# Reviewing an antibody Fv against ribosomal protein uS17

The starting design is an antibody Fv modelled against the small ribosomal subunit protein uS17 of Nitrosospira multiformis. All structures and binding outcomes here are computational estimates, and none has been measured.

Target: MSEANLNRTLSGKVVSDKMNKTITVLVERKVKHPLYGKIMVRSKKYHVHDEANEFHTGDVVVIEECRPLSKTKAWRVVKLMQKAEQVS

Starting design: VH: QVQLQESGPGLVKPSETLSLTCTVSGGSIRRGAQSWIRQPPGKGLEWIGYIRGSGGAYYNPSLKSRVTISVDTAKNQFSLNLNSVTAADTAVYYCAREGYDSSRRSGLVINYYVWGQGTPVTVSS VL: DIVMTQSPLSLPVTPGEPASMSCRSSQSVLVSTEYTLLDWYLQKPGQSPQLLIYLASNRASGVSDRFSGSGSGTNFTLKISRVEAEDVGVYYCMQNLRYPYTFGPGTKVDIK

In silico complex, binder last:
């Protein structure tokens, strides 16, 4: 039971909210180049579950790895960190 | 300004259900997350759970079998039901709400920037 | 659950002098090297808790610049540069990365 609560968490920005109950989150991470030692930025997009369609492009969220909800969706939103700037 | 006010009975008999309501004024519960937090007499704070305006709720595992949090968007209220109470559930119960940094270039979410005044609940025969 | 501990549990202070207290988490509360999901709250006698610091180091609106928070990962510090009588109360840290959100046991600050 407690082992399931150790799932990976990541933060990223929502880059698409066009799909029903699914957002696309862009996560950036820093990796050290194994040969040159430079810090490099890598990014990856995740399909993330949003049951209530409540998160929108530009929001910064924390996502958590979970049991696959579909073939391509194994992450869910757990927290809103920053709300996207609103258009008046 | 957003304000929160707890309401409900201050005395509940053992084995019965504790029911509390938090009324939000000056802001909509449709956005963000609202929480219940309790404090037994002379002790620290315990997070009970939260609910988003969409109805998604998360509960402390220590209470999960007994607790329900719900939202009524029409009344701008959210509520706590805690079943099968014992003396250990005697506490001050707070509702609390997340908000946003109002600075010019930030929409950062701030947990629990607004709290209700708290409502004491005693579980006694 | 992420267990939060605080030290000291009781902190007698003299007005005008600095004060410092610590909070530790059993797991890192840092997400993506960017967000440290650690808050500090003050509960003055007879009052509801009030937010002092969010994301480990950001002062909430209206909070005196005498308060500062620092730390990352699992070890956090709250400092008061010059204690005033209004600072009396219990200071709680809280992690908000993983459910359940958890509070530390509190550091009770009193004037001696």
């Amino acid at each position: 039971m407690s082992e399931a609560n150790l799932n990976r968490t990541l933060s990223g920005k929502v880059v698409s909210d066009k799909m029903n109950k699914t957002i696309t989150v862009l996560v950036e991470r820093k990796v050290k180049h194994p040969l040159y030692g430079k810090i490099m930025v890598r990014s990856k997009k995740y399909h993330v579950h949003d049951e209530a369609n409540e998160f929108h492009t530009g929001d910064v969220v924390v996502i958590e790895e979970c049991r696959p909800l579909s073939k391509t969706k194994a992450w869910r939103v757990v927290k809103l960190m920053q709300k996207a700037e609103q258009v008046s | 300004q957003v304000q929160l006010q707890e309401s409900g009975p201050g005395l509940v008999k053992p084995s019965e259900t504790l029911s509390l309501t938090c009324t939000v004024s000056g802001g909509s519960i449709r956005r963000g997350a609202q929480s219940w937090i309790r404090q037994p007499p002379g002790k620290g704070l315990e997070w009970i759970g939260y609910i988003r305006g969409s109805g998604g709720a998360y509960y402390n595992p220590s209470l999960k079998s007994r607790v329900t949090i719900s939202v009524d968007t029409a009344k701008n209220q959210f509520s706590l039901n805690l079943n099968s109470v014992t003396a250990a559930d005697t506490a001050v119960y707070y509702c609390a709400r997340e908000g946003y940094d109002s600075s010019r270039r930030s929409g950062l979410v701030i947990n629990y920037y607004v709290w209700g005044q708290g409502t004491p609940v005693t579980v006694s025969s | 659950d992420i267990v939060m501990t605080q030290s000291p549990l009781s902190l007698p202070v003299t007005p005008g002098e600095p004060a410092s207290m610590s909070c530790r988490s059993s797991q890192s509360v840092l997400v993506s090297t960017e967000y440290t999901l650690l808050d500090w709250y003050l509960q003055k006698p007879g009052q509801s808790p009030q937010l002092l610091i969010y994301l480990a180091s950001n002062r909430a609106s209206g909070v005196s610049d005498r308060f500062s928070g620092s730390g990352s990962g699992t070890n956090f510090t709250l400092k008061i540069s010059r204690v005033e009588a209004e600072d009396v109360g219990v200071y709680y840290c809280m992690q908000n990365l993983r459910y359940p959100y958890t509070f530390g046991p509190g550091t009770k600050v009193d004037i001696k």

Numbering runs sequentially along each chain. Binder residues are labelled heavy or light, and all others belong to the target.

The Fv sits over the target strand from V78 to Q82. In CDR-H3, heavy V109 and G107 pair with the backbone of target M81 and K83, respectively. Heavy N111, light N96 and light Y101 hydrogen-bond to target K79. CDR-L1 covers target L10, S11, V60 and M81, while heavy R52 and S54 in CDR-H2 hold target E54.

## Heavy G107P and light R98H

In the modelled complex, this candidate binds more favorably than the starting design and becomes the reference, the design on which further replacements are made. Heavy P107 keeps glycine's backbone bond to target K83 and adds packing against K83 and Q86. Proline may also stiffen the loop in a useful shape. In CDR-L3, light H98 only grazes the target, giving up arginine's hydrogen bonds to N5 and N7 and its packing against L6. Neither replacement can be credited separately.

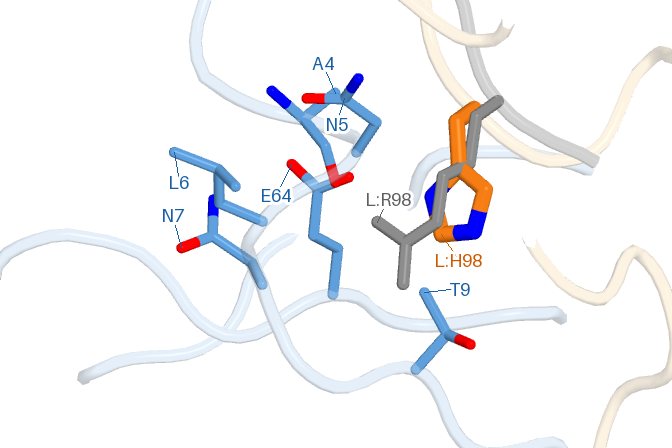
Light R98H near target N5, L6 and N7, with the old side chain gray, the new one orange and target residues blue. Dashes in these pictures mark polar contacts in a single prediction; only those that persist from model to model count as bonds in the text.

## Heavy Y50F and light E34D

Carrying this pair, the binder is about unchanged in predicted binding, so the reference stays. Heavy Y50 only brushes target V78 in the reference, and phenylalanine makes no lasting contact. Either acid at light 34 just reaches target S11. Such marginal contacts probably leave little to lose.

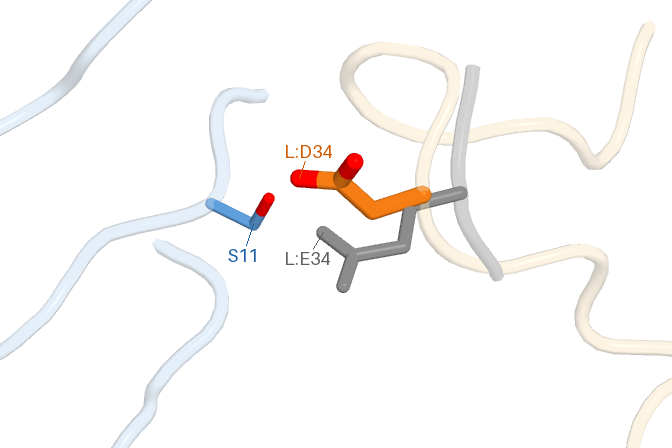
Light E34D beside target S11.

## Light Y99K

Introducing light Y99K increases predicted affinity, and the replacement is kept. Lysine retains this CDR-L3 position's hydrogen bond to the backbone of target V78 but loses the ring's packing there. Nearby, light N96 gains a backbone hydrogen bond to target K79. The loop may settle better without the ring, though the contacts do not establish that.

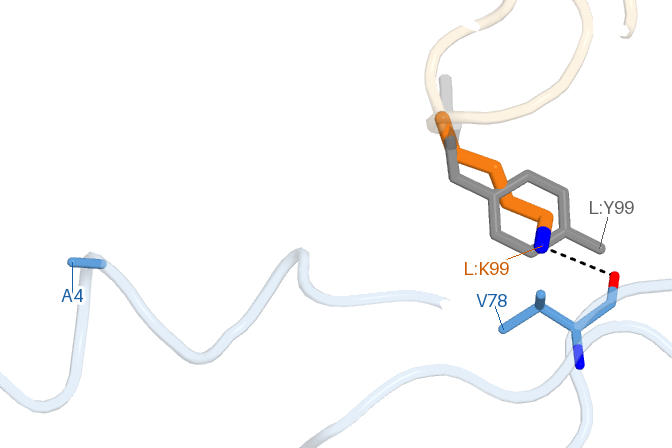
Light Y99K with target A4 and V78.

## Heavy Y50H, S106Y and L108F with light Y35L

In simulations, this candidate is predicted to bind less favorably than the reference and is dropped. Light L35 still meets target M81 but lacks tyrosine's reach to S11 and V60. Heavy Y106 trades serine's bond to the target K83 backbone for one to E85. Heavy F108 rests on target Q82 as leucine does, and heavy H50 has no stable contact. Hydrogen bonds to target E54 and K79 also disappear, so several losses could contribute.

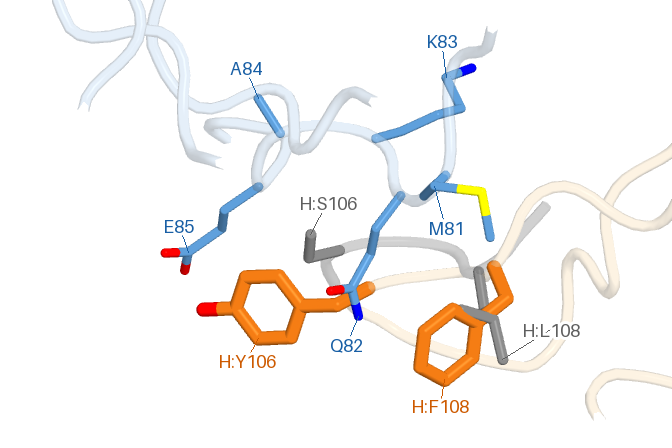
Heavy S106Y and L108F along target M81 to E85.

## Heavy V109Q

With heavy V109Q, predicted binding is essentially unchanged, and valine stays. Glutamine preserves the backbone pairing with target M81 and the packing against L80 and M81. It also reaches target K79, while light K99 loses its bond to target V78. The backbone pairing may matter more here than the exact side chain.

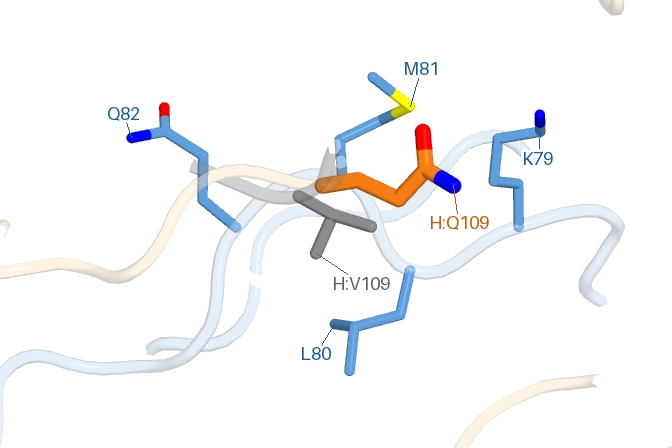
Heavy V109Q against target K79 to Q82.

## Light L37I

Introducing light L37I leaves computed affinity about where it is, and the reference stands. Both isomers pack against target K79 and M81, so either hydrophobic shape seems to serve this CDR-L1 site. Light Y101 loses its bond to target K79 without an evident net cost.

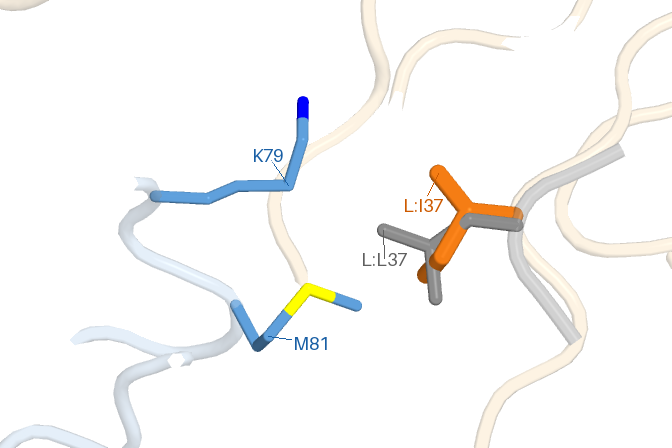
Light L37I beside target K79 and M81.

## Heavy Y100I and N111E with light N96R and L97M

This candidate is predicted to bind less favorably than the reference and is set aside. Heavy E111 forms a salt bridge with target K79, but light R96 loses asparagine's side-chain bond to that lysine and brings a positive charge beside it, which may offset the gain. Heavy I100 still contacts target K83, while light M97 loosens from target T9. Heavy S106 and light K99 also lose their hydrogen bonds to the target.

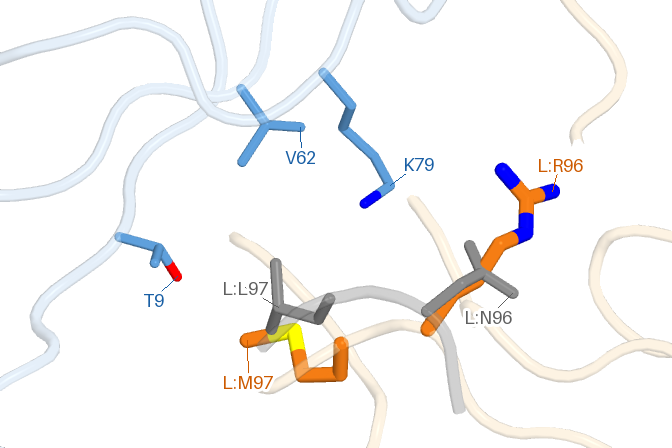
Light N96R and L97M with target T9, V62 and K79.

## Heavy R31V and S106Y with light Y35V and L97R

Carrying these replacements, the binder is severely impaired in predicted binding, and none is kept. No reliable pose emerges, so the new contacts are unknown. In the reference, heavy R31 lies near the like charge of target K83, heavy S106 bonds to target Q82 and K83, light Y35 spans target S11, V60 and M81, and light L97 rests on target T9. Disturbing these sites together may remove too much support.

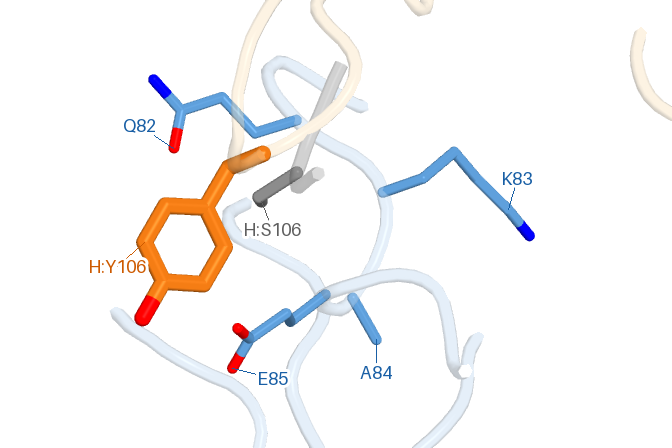
Heavy S106Y with target Q82 to E85.

## Heavy V109M and N111Y

Introducing this pair decreases expected affinity, so the reference is retained. Heavy M109 reproduces valine's contacts, whereas heavy Y111 lies against target K79 without asparagine's hydrogen bond. Heavy R52 and S54 also lose contacts with target E54. The added bulk may unsettle the wider interface, but neither replacement is tested alone.

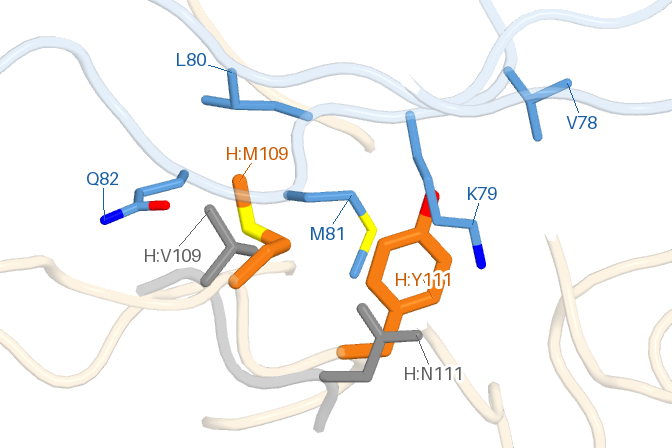
Heavy V109M and N111Y along target V78 to Q82.

## Heavy R104I, S106K and N111Y with light Y35V

In simulations, this candidate is predicted to bind far less favorably than the reference and is discarded. Light V35 hardly reaches target M81 and leaves S11 and V60, probably because it is too short. Heavy K106 loses the bond to the target K83 backbone while meeting E85, and heavy Y111 again forfeits the bond to target K79. Heavy I104 gives up only a faint contact with target Q82. The hold on target E54 also loosens.

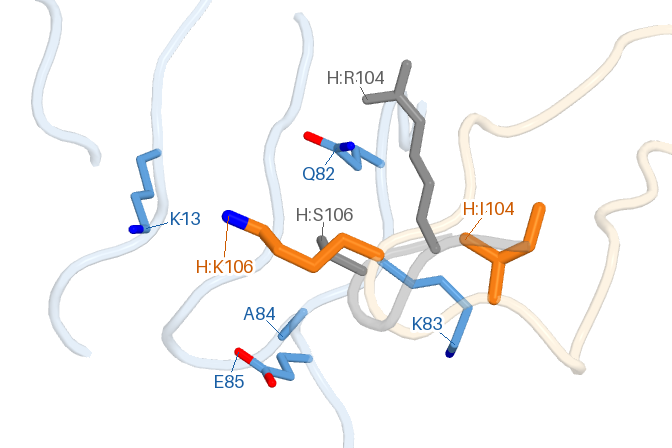
Heavy S106K and R104I with target K13 and Q82 to E85.

## Heavy G56R, Y58N and Y112S with light N96H

With these replacements, the binder improves in predicted binding and becomes the reference. Heavy R56 extends from CDR-H2 to pack against target E51, where glycine has no contact. A positive side chain plausibly suits this acidic loop, although no new salt bridge appears. Light H96 preserves asparagine's backbone and side-chain bonds to target K79. Heavy positions 58 and 112 make no lasting contact before or after, and heavy N111 and light K99 lose their hydrogen bonds to the target. The contacts only partly explain the gain.

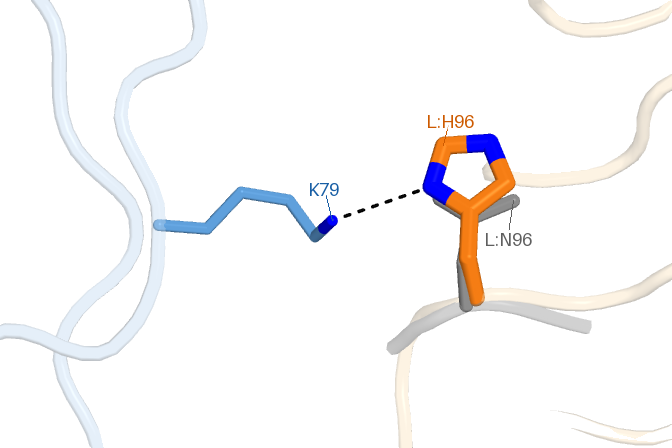
Light N96H beside target K79.

## Heavy Y50F and L108V with light Y35D and H98N

Introducing this set leaves predicted affinity roughly unchanged, and it is not adopted. Light D35 keeps only the contact with target M81. However, the pose shifts, heavy F50 settles against target V78, light N98 bonds to target T9, and light V31 reaches target M81. Heavy V108 still meets target Q82. The new contacts may compensate for the missing tyrosine ring in CDR-L1.

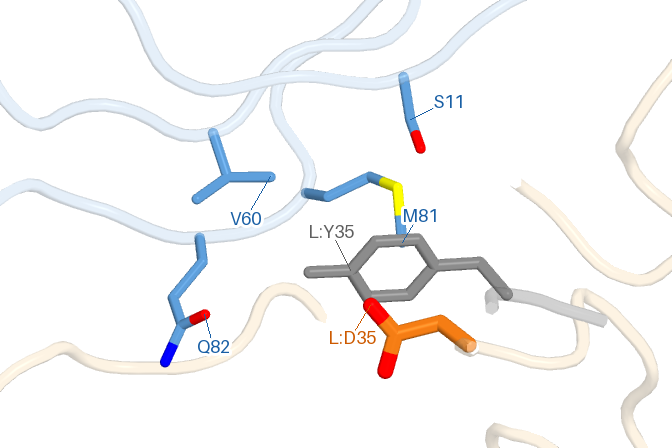
Light Y35D with target S11, V60, M81 and Q82.

## Heavy L108P

The heavy L108P candidate is predicted to bind less favorably than the reference, so leucine stays. Proline gains a backbone bond with target K83 but gives up the packing against Q82. Farther away, heavy R52 and S54 lose contacts around target E54, and heavy R56 approaches the like-charged target R76. A second consecutive proline may reshape the fit at a cost that a new salt bridge from heavy E98 to target K79 cannot repay.

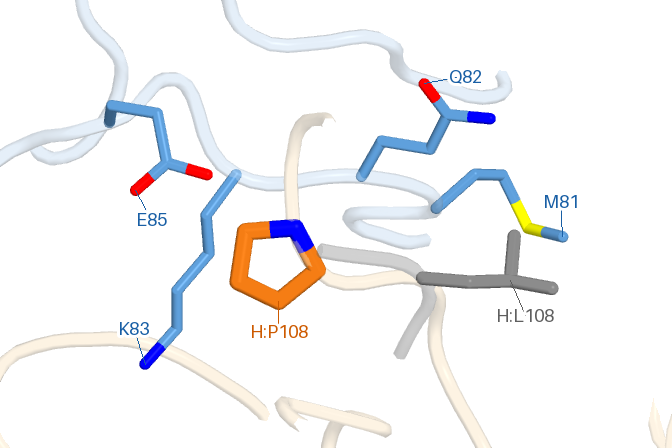
Heavy L108P near target M81, Q82, K83 and E85.

## Heavy R52G, S54R, P107E and V109I

Carrying this set, the binder is greatly impaired in modelled binding, and the reference holds. Heavy G52 removes the salt bridge to target E54, and heavy R54 rests on target A52 instead of bonding to that glutamate. Heavy E107 loses proline's backbone bond and packing with target K83. Heavy I109 packs more widely than valine, but apparently cannot make up for damage in both regions.

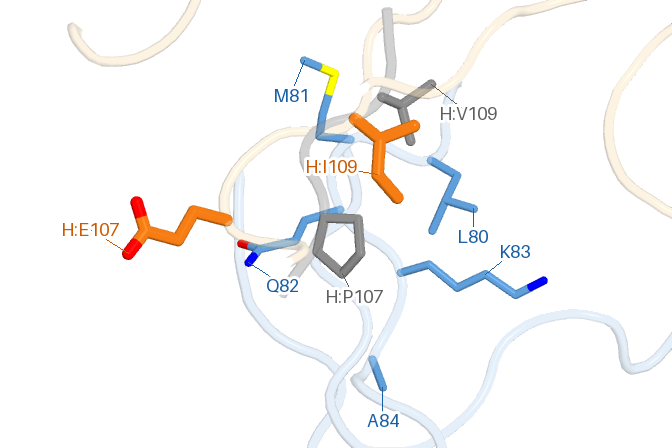
Heavy V109I and P107E along target L80 to A84.

## Heavy Y100K with light S32M, L55E and P100V

Introducing these replacements sharply decreases predicted affinity, and none is carried forward. The candidate cannot be placed with confidence, so any explanation is tentative. Heavy K100 would put a like charge by target K83, light M32 would lack serine's hydroxyl for the target S11 backbone, and light E55 would set a charge against hydrophobic target M81. Light P100 has no stable contact but may shape its loop.

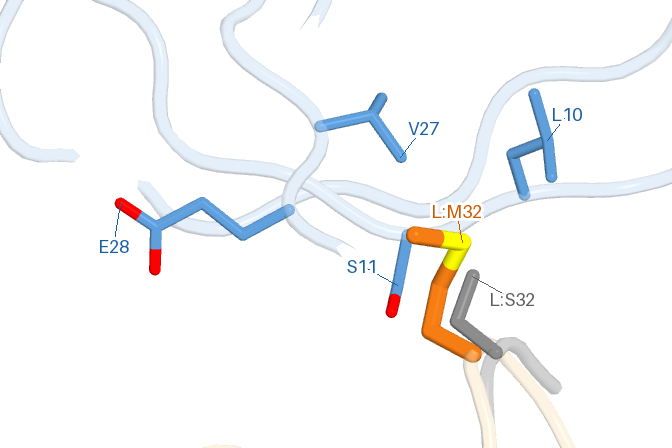
Light S32M, laid onto the reference pose, with target L10, S11, V27 and E28.

## Heavy Y50A and Y100F

In simulations, this candidate is predicted to bind less favorably than the reference and is dropped. Heavy F100 keeps the packing against target K83 and adds L80, while heavy A50 loses only a slight touch on target V78. These direct changes explain little. Removing the ring at heavy 50 may deprive neighboring loops of support, since heavy S54, S106 and V109 all lose contacts.

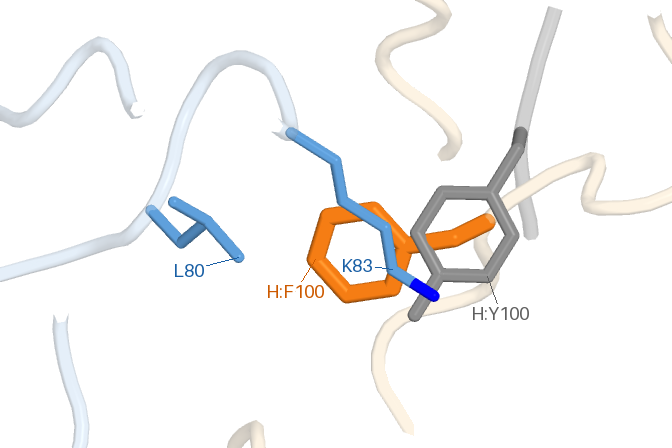
Heavy Y100F beside target L80 and K83.

## The final design

The best design carries heavy G56R, Y58N, G107P and Y112S with light N96H, R98H and Y99K. It is predicted to bind far better than the start, with moderate confidence in the modelled interface.

Final design: VH: QVQLQESGPGLVKPSETLSLTCTVSGGSIRRGAQSWIRQPPGKGLEWIGYIRGSGRANYNPSLKSRVTISVDTAKNQFSLNLNSVTAADTAVYYCAREGYDSSRRSPLVINSYVWGQGTPVTVSS VL: DIVMTQSPLSLPVTPGEPASMSCRSSQSVLVSTEYTLLDWYLQKPGQSPQLLIYLASNRASGVSDRFSGSGSGTNFTLKISRVEAEDVGVYYCMQHLHKPYTFGPGTKVDIK

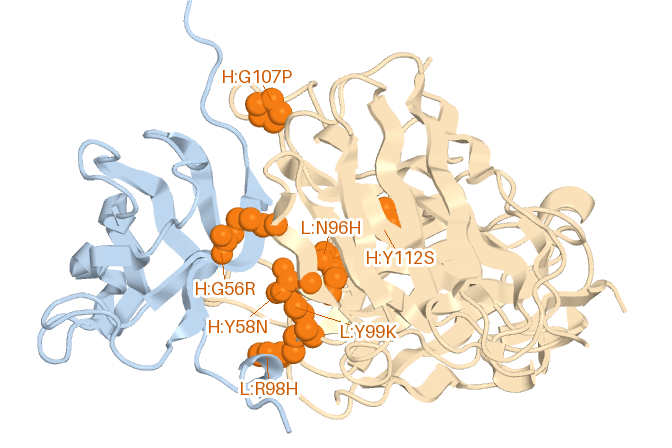
The final complex, with the target pale blue, the binder pale orange and side chains that differ from the start as orange spheres.

## What this target wants

The predictions favor a CDR-H3 that follows target L80 to K83, with backbone pairing from heavy P107 and V109, a small polar serine at heavy 106, and leucine at heavy 108. Heavy 109 also accepts glutamine.

They favor uncharged hydrogen-bonding partners for target K79, such as light H96 and Y101, and lysine over tyrosine at light 99. Target M81 suits hydrophobic cover from light L37, L55 and Y35. Candidates that shrink that tyrosine to leucine or valine fare worse, although one with aspartate breaks even in a shifted pose.

At target E54, the predictions favor a basic residue paired with a small hydrogen-bond donor, as in heavy R52 and S54. Every candidate that loses this serine's bond fares worse.

The clearest replacement to avoid is proline at heavy 108. With less certainty, because they appear only in combinations, the predictions also disfavor bulky residues at heavy 106 and 111, new positive charges facing target K79 or K83, and alanine at heavy 50.